Scientist: What surface does this nanobody cover? Its target is a bacterial LysR family transcriptional regulator, and these are the sequences.

Target: MDNGDGHWENGVADLTDLNAFLQVARSQGFRQAARESGISSSALSDAVKRLEDQLGVRLFNRTTRSVLMTDAGRLLLERTAPAFAEVASALNEVKSSRGRTSG

Starting nanobody: QVQLVESGGGLVQAGGSLRLSCAASGRTFSSSAVGWFRQAPGKEREFVAVVSKDGSYTDYAHSVKGRFTISRDNAKNTVYLQMNSLKPEDTAVYYCAVIELFQYGDPEKYWGQGTQVTVSS

Colleague: It covers a mostly helical surface and a short loop, G38 to S40. Nanobody CDR2 lies against that loop and pairs D59 with target R31 and R35, while CDR3 reaches target E36, S37, F84 and V87. Numbering is sequential along each chain, with no antibody scheme. Structures and outcomes alike are computed, with each effect coming from a comparison of predicted interfaces rather than a measurement.

Scientist: Each trial mutates the nanobody and is compared with the template, the best design so far. What does Y57→W + F102→S + D106→E do?

Colleague: Predicted binding is improved, and this becomes the template. In CDR2, W57 keeps tyrosine's contacts with the target loop, and its larger ring also reaches A34. In CDR3, the longer E106 forms a salt bridge with target R26, where aspartate had no steady partner. Position 102 makes no lasting contact either way, and the backbone of nanobody Y104 gains a hydrogen bond to target N19. The credit cannot be divided among the mutations.

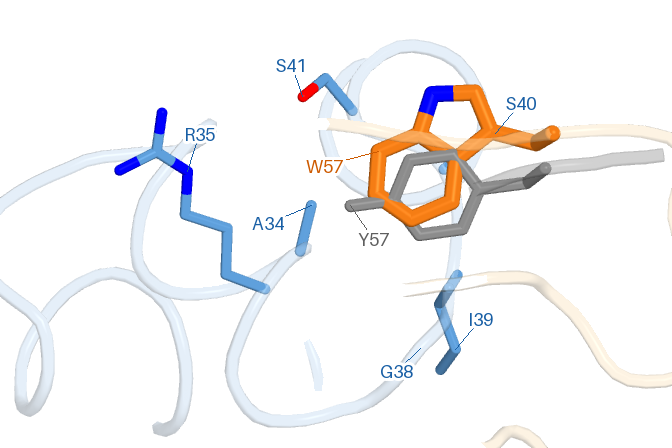
Y57→W beside target A34 and G38 to S40, with the old side chain gray, the new one orange and target residues blue. In every panel, a dashed line is a polar contact in that particular model; the text goes by what most predictions agree on, which may be fewer bonds.

Scientist: What about D59→T?

Colleague: It is a far poorer predicted binder. D59 forms salt bridges with target R31 and R35, whereas the threonine variant has no reliable placement on the target. Threonine is neutral, so I infer that the charge pairing helps anchor CDR2.

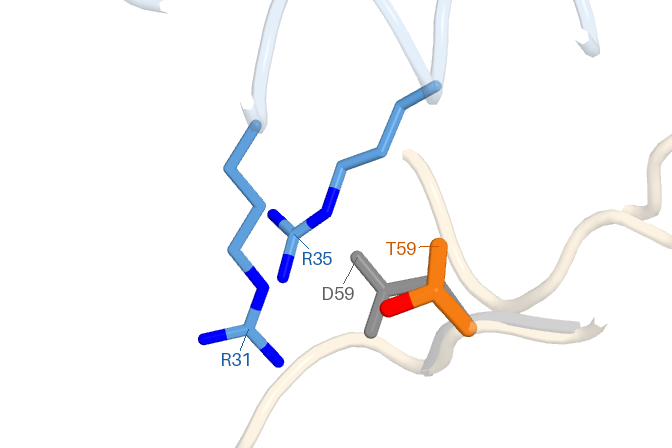
D59→T laid onto the template's pose, with target R31 and R35.

Scientist: And W57→N?

Colleague: The calculation strongly disfavors it. Tryptophan lies across target A34, G38, I39 and S40, but with asparagine the complex has no dependable arrangement. A small polar side chain probably cannot replace an aromatic face against this loop.

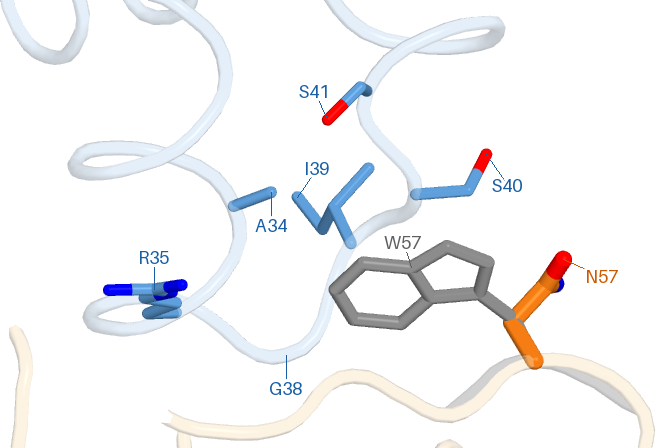
W57→N laid onto the template's pose, near target A34 and G38 to S40.

Scientist: How does V50→L + G105→L fare?

Colleague: Predicted binding is greatly reduced, and the nanobody's position becomes uncertain. V50 in CDR2 only grazes target R35 and G38, while G105 in CDR3 hydrogen-bonds through its backbone to target N19 and Q23. Leucine adds bulk at both places, and either could be crowded.

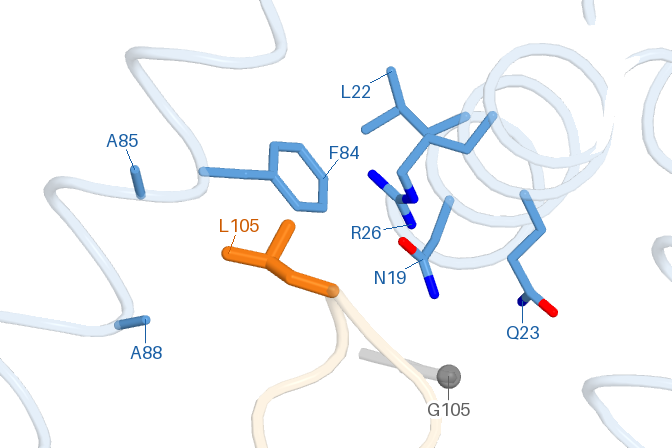
G105→L laid onto the template's pose, near target N19, Q23 and R26.

Scientist: What happens with S52→R?

Colleague: This variant is a much poorer predicted binder. S52 in CDR2 just brushes target G38, and arginine leaves no convincing pose. There may be no room for a long charged side chain, so even a lightly touching position can restrict what fits.

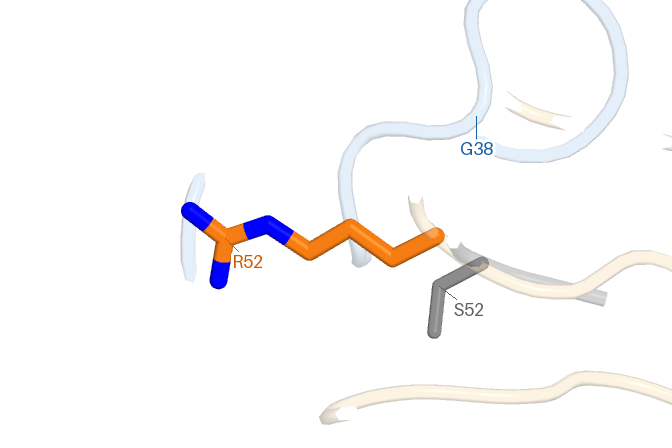
S52→R beside target G38.

Scientist: What does L101→N do in CDR3?

Colleague: It is favored by the calculation and carried into the template. Leucine rests against target S37 and I39. Asparagine keeps the I39 contact and hydrogen-bonds to the backbone of S37, which suggests that this spot rewards a well-placed polar group. Nearby, the backbone hydrogen bond to target N19 passes from nanobody Y104 to S102, and E106 settles against target R26.

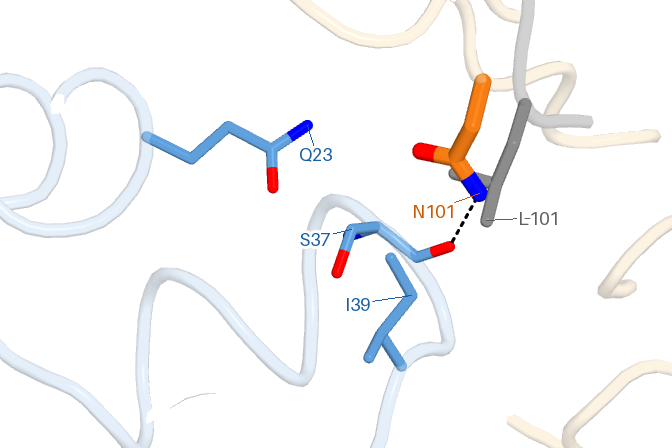
L101→N with target Q23, S37 and I39.

Scientist: And G105→S?

Colleague: Predicted binding is essentially unchanged, so the template keeps glycine. Its backbone hydrogen bond to target N19 gives way to serine's glancing contacts with N19, R26 and A88. A small side chain seems tolerable here, and that bond appears dispensable.

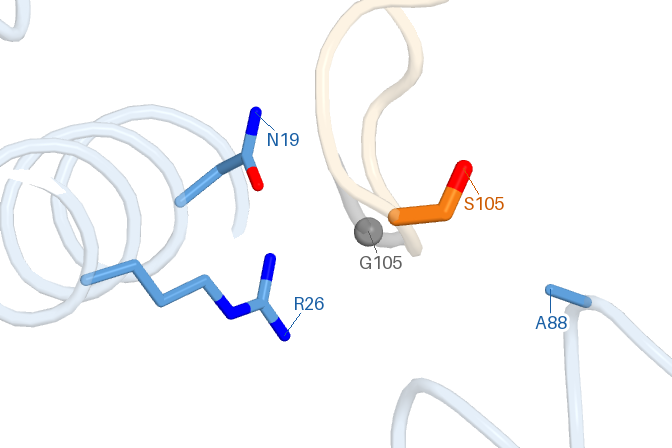
G105→S with target N19, R26 and A88.

Scientist: What comes of I99→L + N101→T + S102→Y?

Colleague: The combination is strongly disfavored by the calculation. In CDR3, L99 retains isoleucine's contact with target S37 but loses E36. T101 still touches target I39 but lacks the hydrogen bond to S37, and Y102 only skims target N19, where serine made a backbone hydrogen bond. Nanobody E106 also loses its salt bridge to R26. These polar losses plausibly add up, though no single mutation can be blamed.

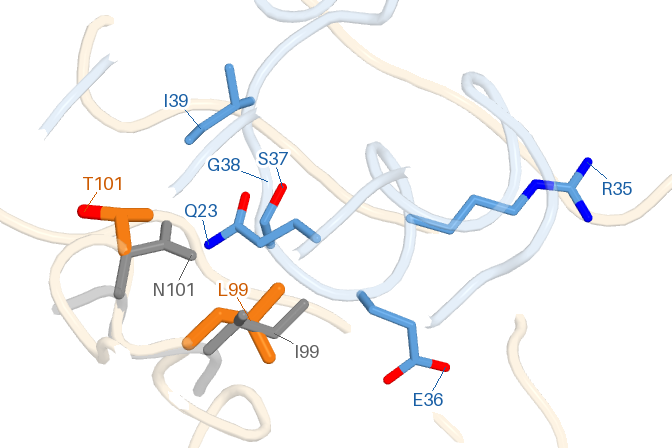
I99→L + N101→T with target E36, S37 and I39.

Scientist: How about Q103→M + Y104→F?

Colleague: That is a better predicted binder, and both mutations join the template. Glutamine makes only faint contacts with target L15, T16, N19 and F84, whereas methionine packs against L15. F104 keeps tyrosine's contacts with target L15, F84 and V87 and adds A88 and L91, although nanobody G105 loses its hydrogen bond to N19. This patch is hydrophobic, so removing polar groups probably suits it, but the two mutations are not separated.

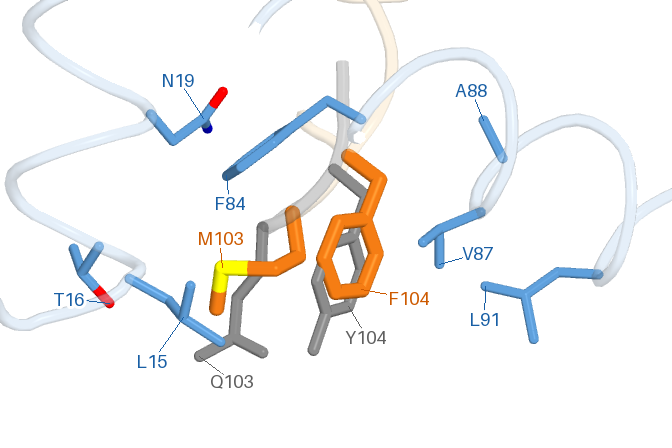
Q103→M + Y104→F with target L15, F84, V87, A88 and L91.

Scientist: What is the effect of I99→V + M103→F?

Colleague: Predicted binding is reduced. The smaller V99 still touches target S37, but F103 lies against T16 instead of methionine's partner, L15. Nanobody P107 also loses contact with target E36. The rigid ring may fit L15 less well, or valine may give the CDR3 loop less support.

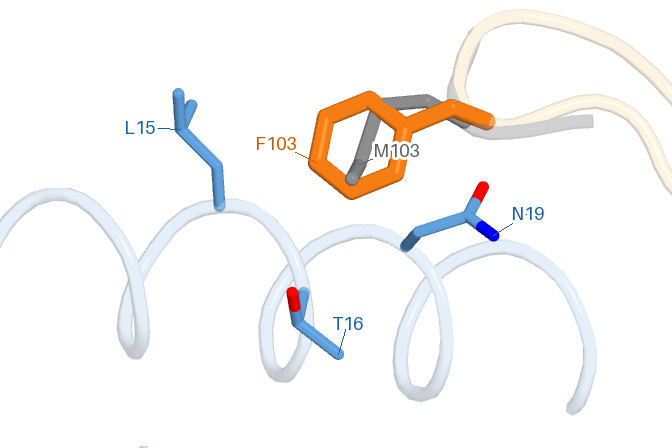
M103→F with target L15, T16 and N19.

Scientist: And M103→L alone?

Colleague: Predicted binding stays about the same, and methionine remains. Leucine sits against target L15 just as methionine does, so an aliphatic side chain of about this size seems sufficient.

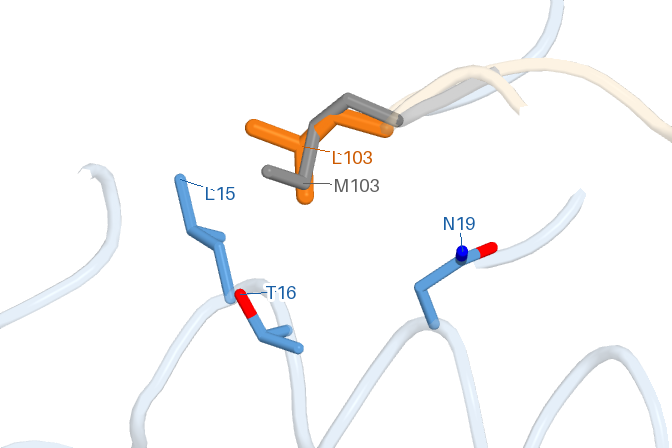
M103→L with target L15, T16 and N19.

Scientist: What does I99→T + F104→Y give?

Colleague: A far poorer predicted binder. T99 keeps isoleucine's contact with target S37, and Y104 holds F84, V87, A88 and L91 but loses L15. Nanobody N101 no longer packs against S37, nor P107 against E36, though K109 gains a hydrogen bond to the E36 backbone. Earlier templates accommodate Y104, so making position 99 polar may contribute, but the contacts do not readily explain so large a drop.

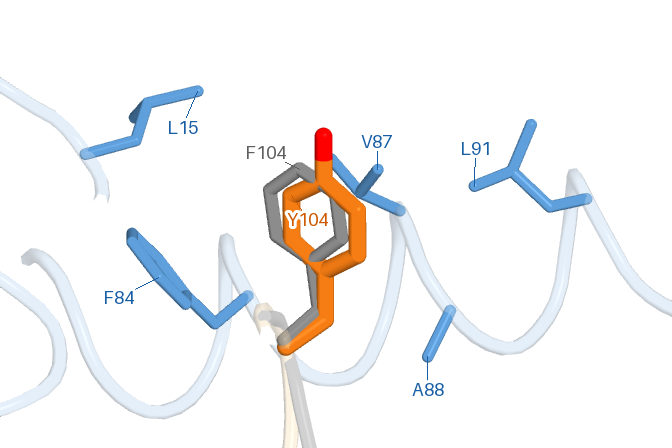
F104→Y with target L15, F84, V87, A88 and L91.

Scientist: What about A33→H + S52→D + D59→Y?

Colleague: Predicted binding is sharply reduced, with no trustworthy pose. A33 in CDR1 and S52 both sit by target G38, where larger or charged groups may not fit. Tyrosine also removes D59's salt bridges with target R31 and R35. Given the threonine result, that loss could be enough, so we learn little about the other two mutations.

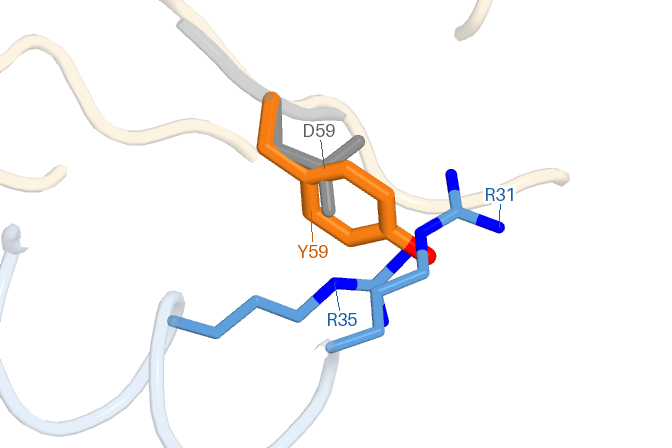
D59→Y laid onto the template's pose, with target R31 and R35.

Scientist: How does F104→K + G105→A + E106→D turn out?

Colleague: The calculation disfavors it. K104 gives up phenylalanine's hydrophobic packing for a backbone hydrogen bond to target Q23. A105 makes closer contacts than glycine, bonding through its backbone to target N19 and touching L22 and Q23. D106 stays against target R26 and forms a salt bridge, but approaches the like-charged E36. Nanobody M103 gains target F84, while N101, S102 and P107 lose contacts. The new interactions apparently do not make up for the lost ones.

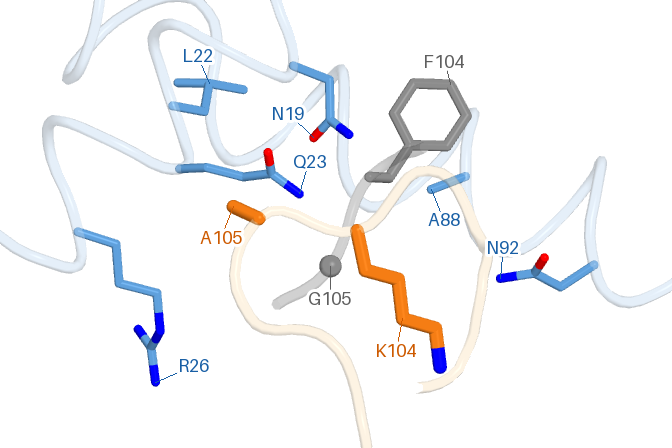
F104→K + G105→A, with the template laid onto the new pose, near target N19, L22, Q23 and R26.

Scientist: And W57→F + D59→E + I99→M?

Colleague: It is a much poorer predicted binder. F57 touches the same target residues as tryptophan, and E59 keeps the salt bridges to R31 and R35, though it no longer packs against R35. M99 only brushes target R35, E36 and S37, where isoleucine sat firmly on S37. Nanobody Y60 loses its backbone hydrogen bond to R35, and K65 moves away from the like-charged R31. Conserving chemical character evidently need not conserve the fit, but the responsible mutation is unclear.

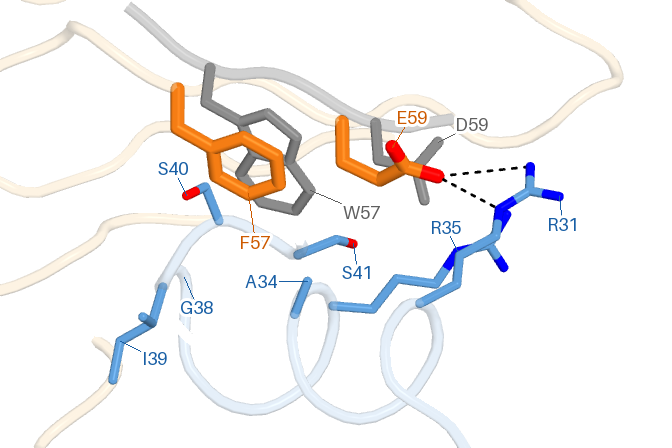
W57→F + D59→E with target R31, A34, R35 and G38 to S40.

Scientist: What happens with S102→D + F104→D + E106→T?

Colleague: Predicted binding is reduced. D102 keeps serine's backbone hydrogen bond to target N19. D104 gains one to target R26 but retains only F84 from the hydrophobic patch. T106 scarcely reaches R26, which glutamate lay against, and nanobody M103 loses target L15. As with lysine, a charge at 104 probably suits this patch poorly, though neither is tested alone.

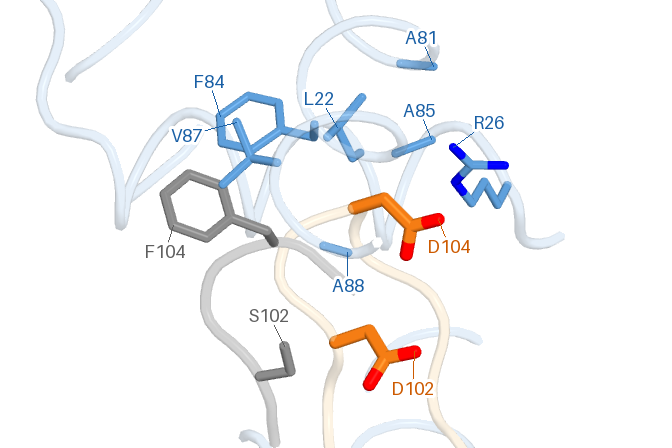
S102→D + F104→D near target R26, F84, V87 and A88.

Scientist: Which design is best overall?

Colleague: The template carrying Y57→W + L101→N + F102→S + Q103→M + Y104→F + D106→E. It is a far better predicted binder than the start, though its modelled interface is only moderately confident and real binding is unknown.

Final nanobody: QVQLVESGGGLVQAGGSLRLSCAASGRTFSSSAVGWFRQAPGKEREFVAVVSKDGSWTDYAHSVKGRFTISRDNAKNTVYLQMNSLKPEDTAVYYCAVIENSMFGEPEKYWGQGTQVTVSS

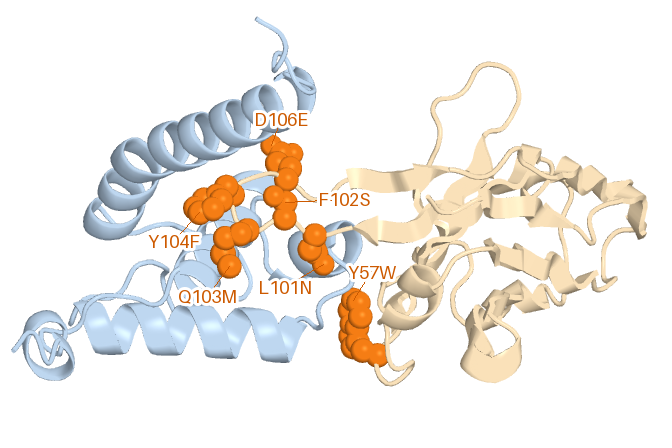
The whole final complex, with the target pale blue, the nanobody pale orange and side chains that differ from the start as orange spheres.

Scientist: So what does this target want from a binder?

Colleague: Around the target loop, the predictions favor a large aromatic at nanobody position 57, aspartate at 59 facing target R31 and R35, and asparagine at 101 bonding to the S37 backbone. The best design also keeps I99 against target S37, and every replacement does worse, though always alongside other mutations. For the hydrophobic patch of target L15, F84, V87, A88 and L91, the predictions favor methionine or leucine at 103 and phenylalanine at 104. Nanobody S102, E106 and K109 meet target N19, R26 and E36, respectively, and glycine or serine serves at 105.

The calculations argue most directly against threonine at 59, asparagine at 57 and arginine at 52. Less certainly, because the evidence comes from combinations, they disfavor a charge at 104 and extra bulk at 50 and 105 together.